# Design review: an antibody Fv against a putative plasmid stabilisation system protein from Acetobacteraceae

Target sequence: MELIYEPAALRDLKGLPKADAKRIMEALRLVVDRYPQRQSFVTEMQGAPGYWRLRKGDWRAIYRQTGTTIEVIRIGKRGEIYE

Starting Fv (heavy chain H: and light chain L:, each numbered sequentially): VH: QVQLVQSGAEVKKPGASVKVSCKASGYTSTEYRIHWVRQAPGQGLEWMGYIDPADGKTKYHQNFKDRVTMTRDTSISTAYMELSRLRSDDTAVYYCARELDGDGVRDGFGYWGQGTTVTVSS VL: DIVMSQSPSSLSASVGDRVTITCKSSQSILLSYINVHLLAWYQQKPGKSPKLLIYWAKTRASGVPDRFSGSGSGTDFTLTISSLQPEDFATYYCQQIYSGSTFGQGTKLEIK

Folding the sequences together gives this model.
């Protein structure tokens, strides 16, 4: 299982507090490392098959899963990430 | 089960203000935005804005931004919409509505209050 | 504002008919991150609150009969009712939620 960050997600990470960025990156690594076990902090988005939302505290990540690749699209605060 | 219960009907004179309440139950109210939508008699739906109860942030439609204030009281899971300087064309049913999913995913309004009739007459 | 133009404004049909209602946005309402259009459809009966039928242009809300379907691409969207039932006579609204929100003017579906 491969983990890829899109350029927009990398820019999003640079805008987060350092500890929060680390927490999100560790959570995404766990999704990859424990695959195919579904983690309790991720949900597949109904209406957008293959797209997933990761929740950690106030922070969210959107990623796409295609085969053996997890591609992180955006990272941001709850309520703001889809703006 | 998710429920939004609004305050009762109001009759107001031009120039007054009205404050409509929307009490949420059956879910964690701070996880979902509350939108306000009005409908004049025989007319369509008009979006007024939303409040995020988690932090009190609002977004107002430009037609209302000078006259509307949306607030919440998280201790009683209640959102409020106050419209000031009322005019006769503000006569409408006012609805509160919750997004279908949380986190502001913008998937439409899955749950609606019963509506509050506000009549503005001279 | 993004203008939502519904067509027709009203429509007469019989039970069992297939009907289509269209909605056009004045600009793109595509959320490219997850490749969905931020478009919803509602049903409203007189004296009642609106009921969500379809969200993200194509996804049926829970409990909505499968005779209701949504489609669309670009700025053109369609609600289809494949076989009208007596309870389907109502007013239908489309809604964009891409930039704030706006509704179409509504389509009144009446029994012929």
């Amino acid at each position: 299982m491969e983990l890829i960050y899109e350029p927009a997600a990398l820019r999003d990470l640079k805008g987060l507090p350092k500890a929060d960025a680390k927490r999100i990156m560790e959570a995404l690594r766990l999704v990859v490392d424990r695959y195919p076990q579904r983690q309790s902090f991720v949900t597949e988005m109904q209406g957008a098959p293959g797209y997933w939302r990761l929740r950690k505290g106030d922070w969210r990540a959107i990623y796409r899963q295609t085969g053996t690749t997890i591609e992180v699209i955006r990272i941001g605060k709850r309520g703001e990430i889809y703006e | 089960q998710v429920q939004l219960v609004q305050s009762g009907a109001e009759v107001k004179k031009p120039g007054a203000s009205v404050k409509v309440s929307c009490k949420a139950s059956g879910y964690t109210s701070t996880e979902y935005r509350i939108h306000w939508v009005r409908q004049a008699p025989g007319q369509g739906l008009e979006w007024m804005g939303y409040i995020d109860p988690a932090d009190g942030k609002t977004k107002y439609h430009q037609n209302f931004k000078d006259r509307v204030t949306m607030t919440r009281d998280t201790s009683i899971s209640t959102a409020y919409m106050e419209l000031s300087r009322l005019r006769s064309d503000d006569t409408a049913v006012y609805y509160c509505a919750r997004e279908l999913d949380g986190d502001g995913v913008r998937d439409g309004f899955g749950y609606w209050g019963q509506g509050t009739t506000v009549t503005v007459s001279s | 504002d993004i203008v939502m133009s519904q067509s027709p404004s009203s429509l007469s049909a019989s039970v069992g008919d297939r009907v289509t209602i269209t909605c056009k946005s004045s600009q793109s309402i595509l959320l490219s991150y997850i490749n969905v259009h931020l478009l919803a459809w509602y049903q409203q009966k007189p004296g009642k609150s609106p009921k969500l039928l379809i969200y993200w242009a194509k996804t049926r809300a829970s409990g909505v009969p499968d005779r209701f379907s949504g489609s669309g691409s670009g700025t053109d969207f369609t609600l289809t009712i494949s076989s009208l039932q007596p309870e389907d006579f109502a007013t239908y609204y489309c809604q964009q939620i891409y930039s704030g929100s706006t509704f179409g003017q509504g389509t009144k579906l009446e029994i012929k």

All structures and outcomes described here are computed predictions, and none comes from an experiment.

## Candidate 1: H:D103→Q and L:T59→H

H:D103→Q changes a CDR-H3 aspartate that forms salt bridges with target R53, R55 and R60. L:T59→H changes a CDR-L2 residue resting against target G47. The candidate ranks far worse than the starting design, which remains the parent. No reliable pose emerges. Losing the charge beside three arginines is a likely cause, though the swaps are not separated.

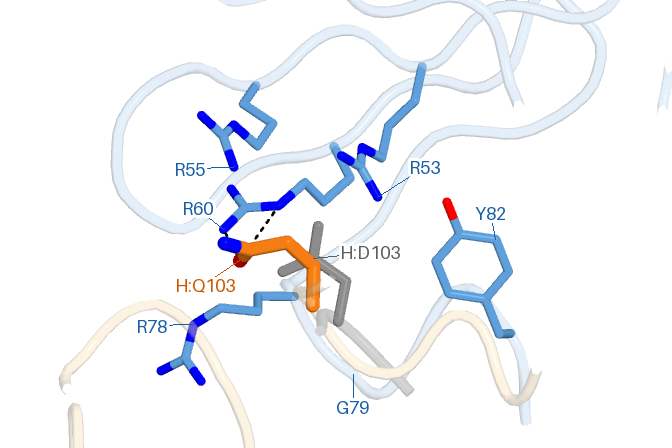
H:D103→Q near target R53, R55 and R60, with the old side chain in gray, the new one in orange and target residues in blue. In every panel, a dashed line is a polar contact in that particular model; some don't hold up in repeat predictions, and the text doesn't count them.

## Candidate 2: H:D103→R

This single swap puts arginine in place of the aspartate paired with target R53, R55 and R60. Predicted binding is much weaker, and the parent stays. The Fv cannot be placed with confidence, plausibly because the new positive charge repels the target's arginine cluster.

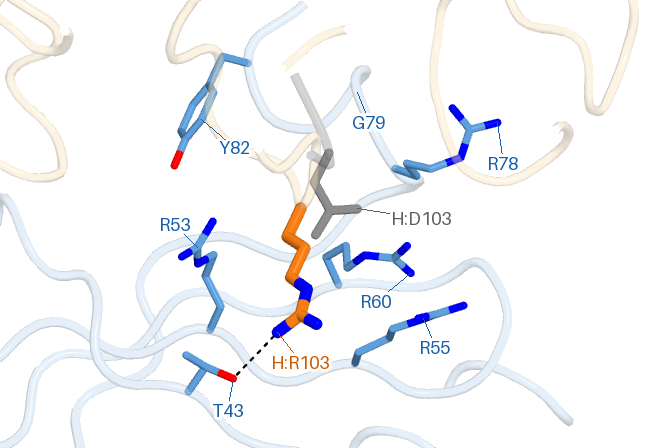
H:D103→R with target R53, R55, R60 and R78.

## Candidate 3: L:Y33→S

In CDR-L1, L:Y33→S removes a ring that lies against target I73 and R74. Predicted binding is essentially unchanged, and the swap is not kept. Serine only grazes target Y51, I73 and R74, while L:L31 gains contact with target Y82. That new packing may offset the loss of the ring.

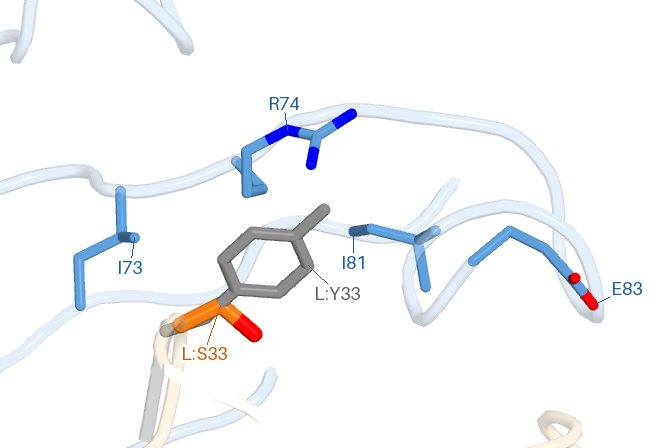
L:Y33→S with target I73, R74 and I81.

## Candidate 4: H:A54→Y and H:D103→S

H:A54→Y enlarges a CDR-H2 residue that just reaches target R78, and H:D103→S removes the carboxylate facing the arginine cluster. The pair scores far below the parent and is dropped. There is no dependable pose to inspect. Serine cannot form the salt bridges, which may be explanation enough, but the tyrosine's share is unknown.

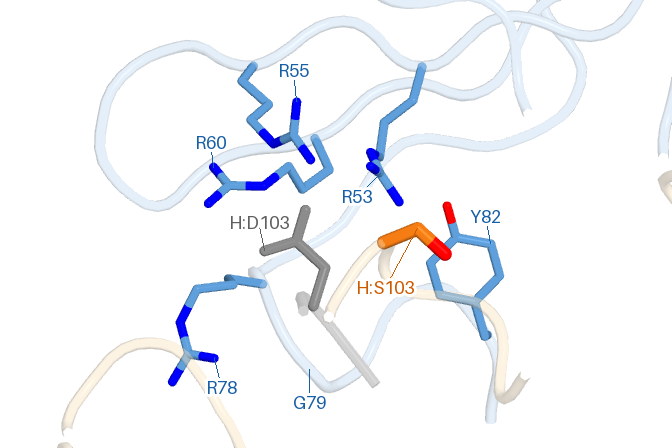
H:D103→S, laid onto the parent's pose, with target R53, R55 and R60.

## Candidate 5: H:G104→N and L:W56→Y

H:G104→N adds a side chain where CDR-H3 only brushes target G79 and Y82. L:W56→Y shrinks a CDR-L2 ring that covers target M45 and G47. Predicted binding is improved, and this candidate becomes the parent.

H:N104 sits against target G79 and hydrogen-bonds to its backbone and to target E83, while L:Y56 keeps the G47 contact. H:D103 trades its backbone bond to target G79 for a salt bridge with R78. H:V105 now reaches target M45, and L:L31 reaches target Y82. The amide's hydrogen bonds offer a plausible explanation, but neither swap is tested alone.

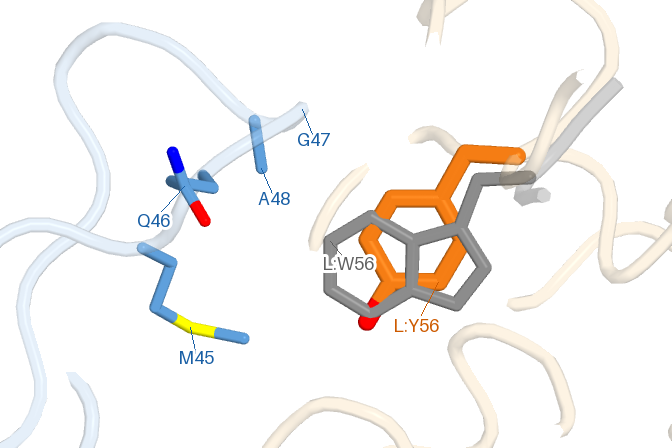
L:W56→Y with target M45, Q46, G47 and A48.

## Candidate 6: H:D103→E

H:D103→E lengthens the acid that now bridges target R53, R55, R60 and R78. It ranks worse than the parent, so aspartate stays. Glutamate keeps salt bridges only with R55 and R60, and L:L31 loses target Y82. Charge alone appears insufficient: the extra methylene probably moves the carboxylate away from the centre of the cluster.

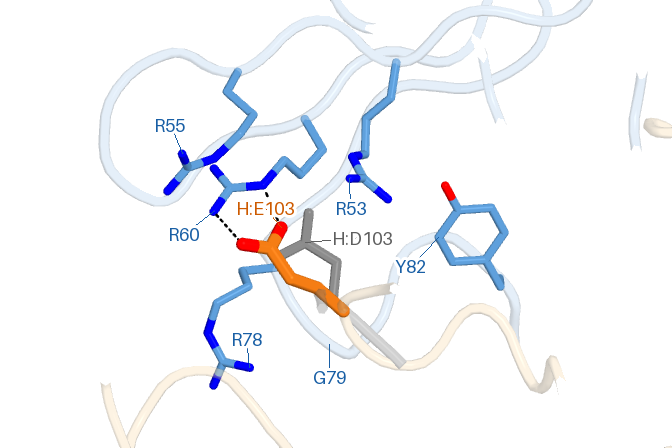
H:D103→E with target R53, R55, R60 and R78.

## Candidate 7: H:D103→T and H:N104→V

These swaps replace the aspartate in the arginine cluster and the asparagine bonded to target G79 and E83. Together they are predicted to destabilize the complex severely, and neither is kept. The pose is uncertain, but threonine lacks the charge and valine lacks the amide, so both could contribute.

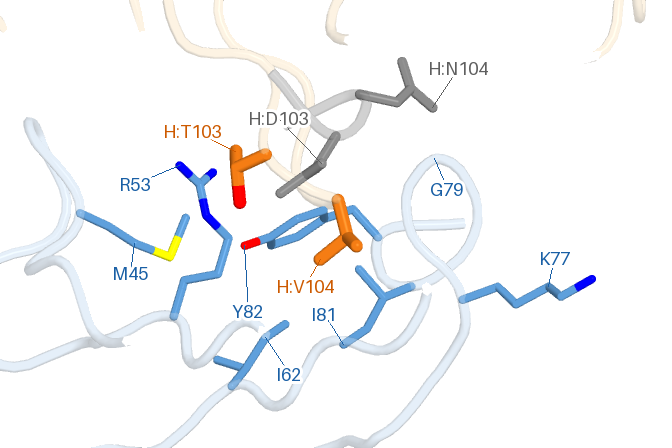
H:D103→T and H:N104→V, laid onto the parent's pose, with target R53, G79 and Y82.

## Candidate 8: H:N104→E and L:Y56→H

H:N104→E puts an acid where the amide bonds to target G79 and E83, and L:Y56→H changes the ring over target G47. Predicted binding is sharply reduced, leaving the parent in place. No trustworthy pose results. Repulsion from target E83 is a reasonable guess, although the histidine may also matter.

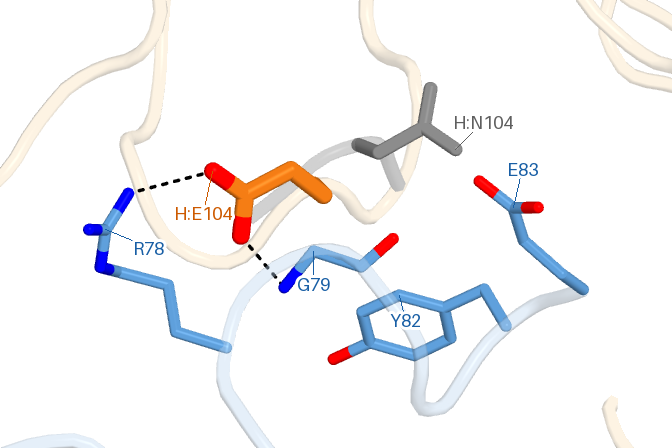
H:N104→E with target G79, Y82 and E83.

## Candidate 9: H:D103→E and L:I34→Y

H:D103→E again lengthens the acid among the target arginines, while L:I34→Y enlarges a CDR-L1 residue touching target M45 and Y51. The candidate ranks far worse and is discarded. Its binding geometry is unresolved. Because glutamate alone costs less, the tyrosine probably adds a penalty, perhaps through crowding.

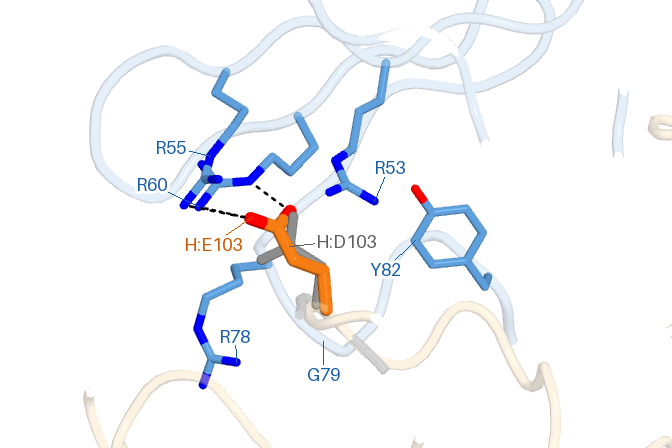
H:D103→E with target R53, R55, R60 and R78.

## Candidate 10: H:D103→K

Lysine replaces the aspartate that pairs with target R53, R55, R60 and R78. The result scores far below the parent, which is retained. As with arginine at this position, no convincing pose is found, consistent with repulsion between like charges.

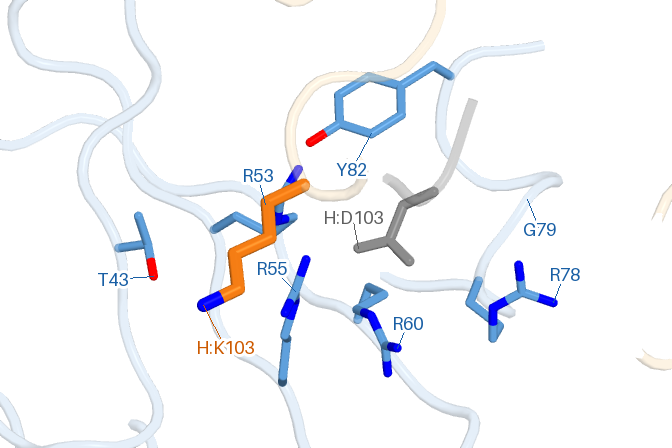
H:D103→K, laid onto the parent's pose, with target R53, R55, R60 and R78.

## Candidate 11: H:R33→Y and L:Y33→F

H:R33→Y replaces a CDR-H1 arginine that hydrogen-bonds to the target G79 backbone and pairs with target E83. L:Y33→F removes the hydroxyl from the ring on target I73 and R74. Predicted binding is stronger, and both swaps pass into the new parent.

H:Y33 rests on target G79, and L:F33 extends its contacts to target Y82. H:D101 gains a backbone hydrogen bond with target R53, while H:V105 loses target M45. Added aromatic packing may outweigh the lost polar bonds, though the gain belongs to the pair.

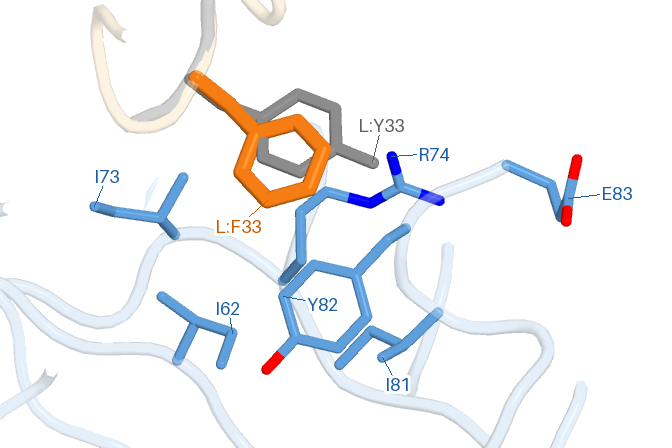
L:Y33→F with target I73, R74 and Y82.

## Candidate 12: H:Y33→L and H:K57→N

H:Y33→L removes the ring on target G79, and H:K57→N removes the CDR-H2 charge paired with target E80. This candidate scores below the parent and is set aside. Neither new residue holds a consistent contact with the target. Both may be too short, and either loss could explain the result.

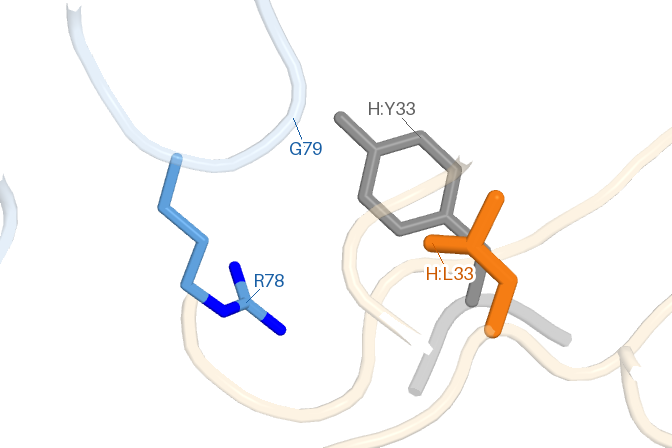
H:Y33→L with target R78 and G79.

## Candidate 13: H:R106→Y and L:V36→I

H:R106→Y changes a CDR-H3 residue bonded to the target Y82 backbone. L:V36→I enlarges a CDR-L1 residue against target A48. Much weaker binding is predicted, so the parent stands. Without a reliable pose, the contacts cannot tell us whether the lost arginine or the added bulk is responsible.

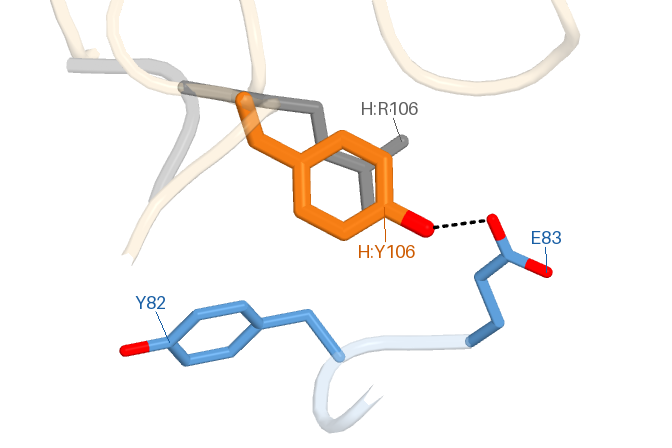
H:R106→Y with target Y82 and E83.

## Candidate 14: H:A54→E and L:Y55→N

H:A54→E adds an acid where alanine skims target R78. L:Y55→N replaces a framework tyrosine that lies against target Q46 and hydrogen-bonds to it. The combination ranks far worse and is not carried forward.

H:E54 touches target R78 without forming a salt bridge, and L:N55 bonds to the target G47 backbone. New polar contacts appear elsewhere, including H:E31 with target R55. However, H:D101 loses both its bonds to target R53, and H:Y33 leaves target G79. Such widespread change suggests a shift into a less favorable pose.

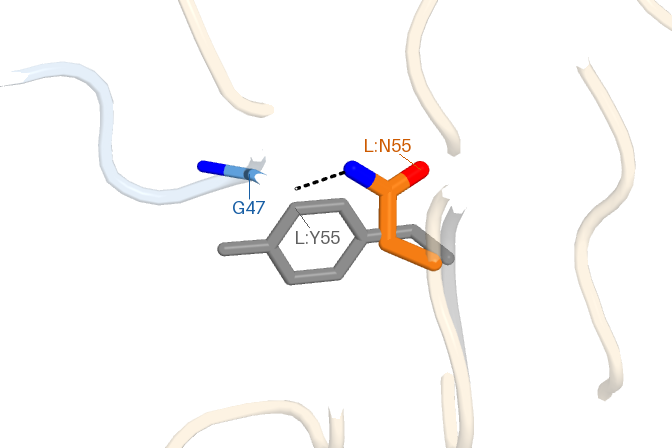
L:Y55→N near target G47, with the parent laid onto the new pose.

## Candidate 15: H:R106→K

H:R106→K keeps the positive charge at the position that hydrogen-bonds to the target Y82 backbone. The swap is predicted to stabilize the complex, and the candidate becomes the parent.

Lysine lies along target Y82 and forms a salt bridge with target E83. H:Y50 also gains a hydrogen bond to E83, and L:F33 reaches target I81. This swap is isolated, so it earns the credit. The slimmer side chain probably brings its charge to the acid more easily.

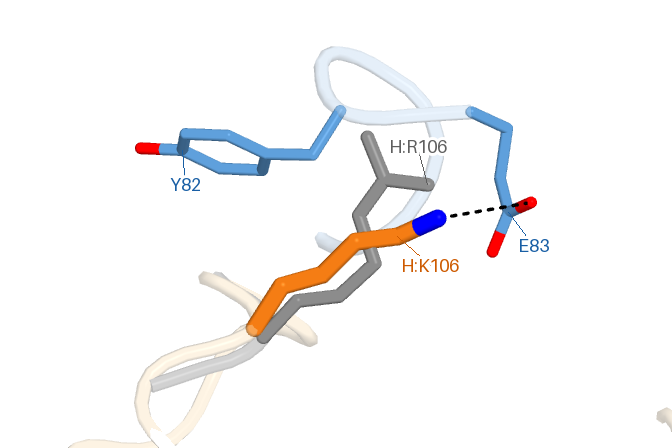
H:R106→K with target Y82 and E83.

## Candidate 16: H:N104→D and L:F33→L

H:N104→D turns the amide bonded to target G79 and E83 into an acid. L:F33→L replaces the ring on target I73, R74, I81 and Y82. Predicted binding is greatly reduced, and the parent is kept.

H:D104 makes only glancing contact, while leucine retains all but target I81. Target E83 also loses H:Y50 and H:K106, and target E80 loses H:K57. Repulsion near E83 would fit both this result and candidate 8, though neither isolates the acid.

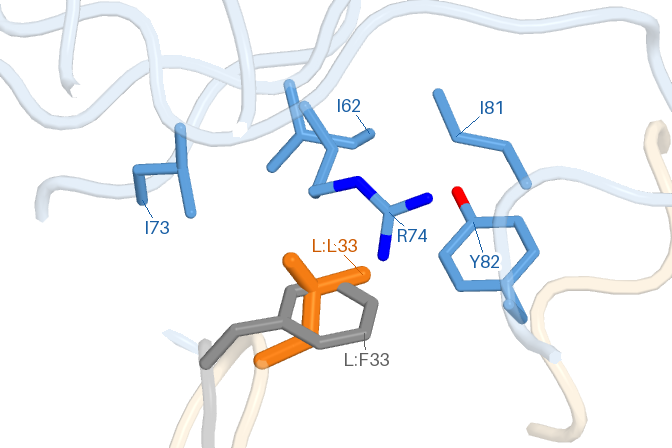
L:F33→L with target I73, R74, I81 and Y82.

## Candidate 17: H:V105→P

Proline replaces the CDR-H3 valine, which in the current parent touches target M45 and Y82. The candidate scores far below the parent and is dropped. Proline keeps both contacts, but neighboring H:N104 loses its hold on target G79, and H:Y50 loses target E83. The likely cause is a constrained backbone that reshapes the loop.

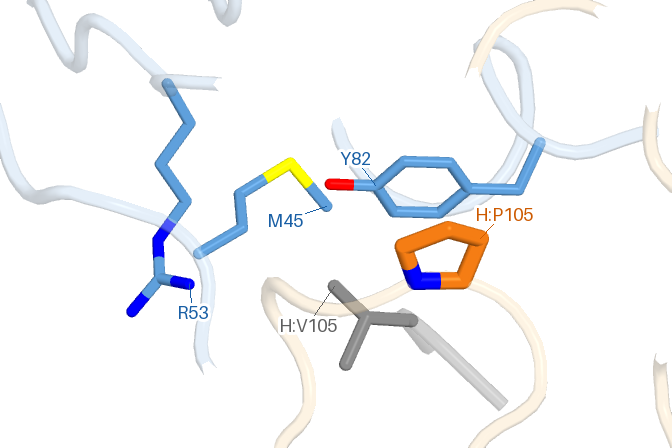
H:V105→P with target M45, R53 and Y82.

## Candidate 18: H:N104→H and L:F33→M

H:N104→H changes the partner of target G79 and E83, and L:F33→M changes the ring on target I73, R74, I81 and Y82. The candidate ranks about level with the parent, which stays.

Histidine keeps the bond to target E83 but not to G79, and H:Y50 loses E83. Methionine contacts target I62, R74 and Y82, and L:I34 gains target A48. Gains and losses appear to balance.

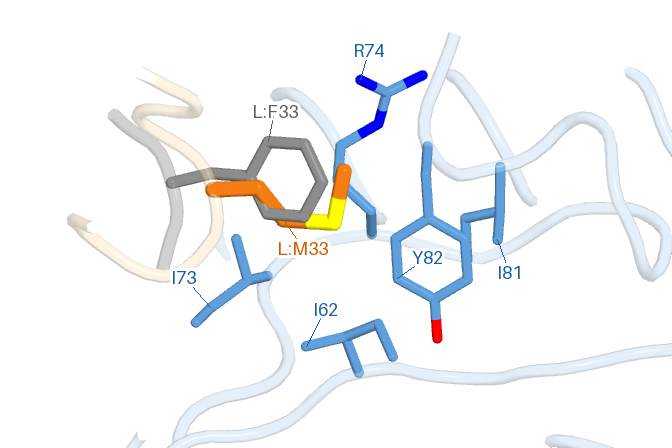
L:F33→M with target I62, R74 and Y82.

## The final design

Candidate 15 is the best design overall and ranks far better than the start, with a confidently predicted interface. It carries H:R33→Y, H:G104→N, H:R106→K, L:Y33→F and L:W56→Y.

Final sequence: VH: QVQLVQSGAEVKKPGASVKVSCKASGYTSTEYYIHWVRQAPGQGLEWMGYIDPADGKTKYHQNFKDRVTMTRDTSISTAYMELSRLRSDDTAVYYCARELDGDNVKDGFGYWGQGTTVTVSS VL: DIVMSQSPSSLSASVGDRVTITCKSSQSILLSFINVHLLAWYQQKPGKSPKLLIYYAKTRASGVPDRFSGSGSGTDFTLTISSLQPEDFATYYCQQIYSGSTFGQGTKLEIK

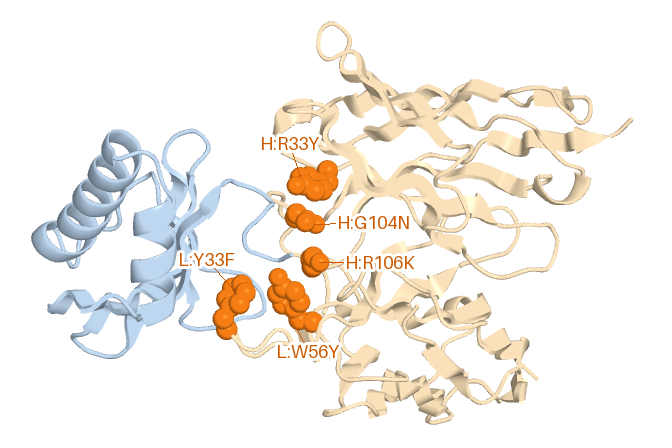
The final complex, with the target in pale blue, the binder in pale orange and side chains that differ from the start as orange spheres.

## What this target wants from a binder

The predictions most clearly favor aspartate at H:103, facing the target's arginine cluster. In the final design it pairs with target R53, R60 and R78, supported by H:D101 on R53 and H:D52 on R78. Even glutamate ranks worse there.

The target stretch from G79 to E83 favors different chemistry: a neutral hydrogen-bond donor at H:104, valine rather than proline at H:105, and lysine over arginine at H:106. H:Y33 covers target G79, H:K57 pairs with target E80, and H:Y50 and H:K59 also engage target E83.

The light chain mainly supplies packing. L:F33 covers target I73, R74, I81 and Y82, though this position seems fairly tolerant. L:I34 and L:V36 provide compact hydrophobic contacts, and L:Y55 and L:Y56 lie on target Q46 and G47. Evidence for those four positions comes only from paired swaps.

The predictions argue against a positive charge at H:103 and proline at H:105. With less certainty, because other swaps accompany them, they also disfavor neutral residues at H:103, acids at H:104, larger residues at L:34 and L:36, and shorter ones at H:33, H:57 and L:55.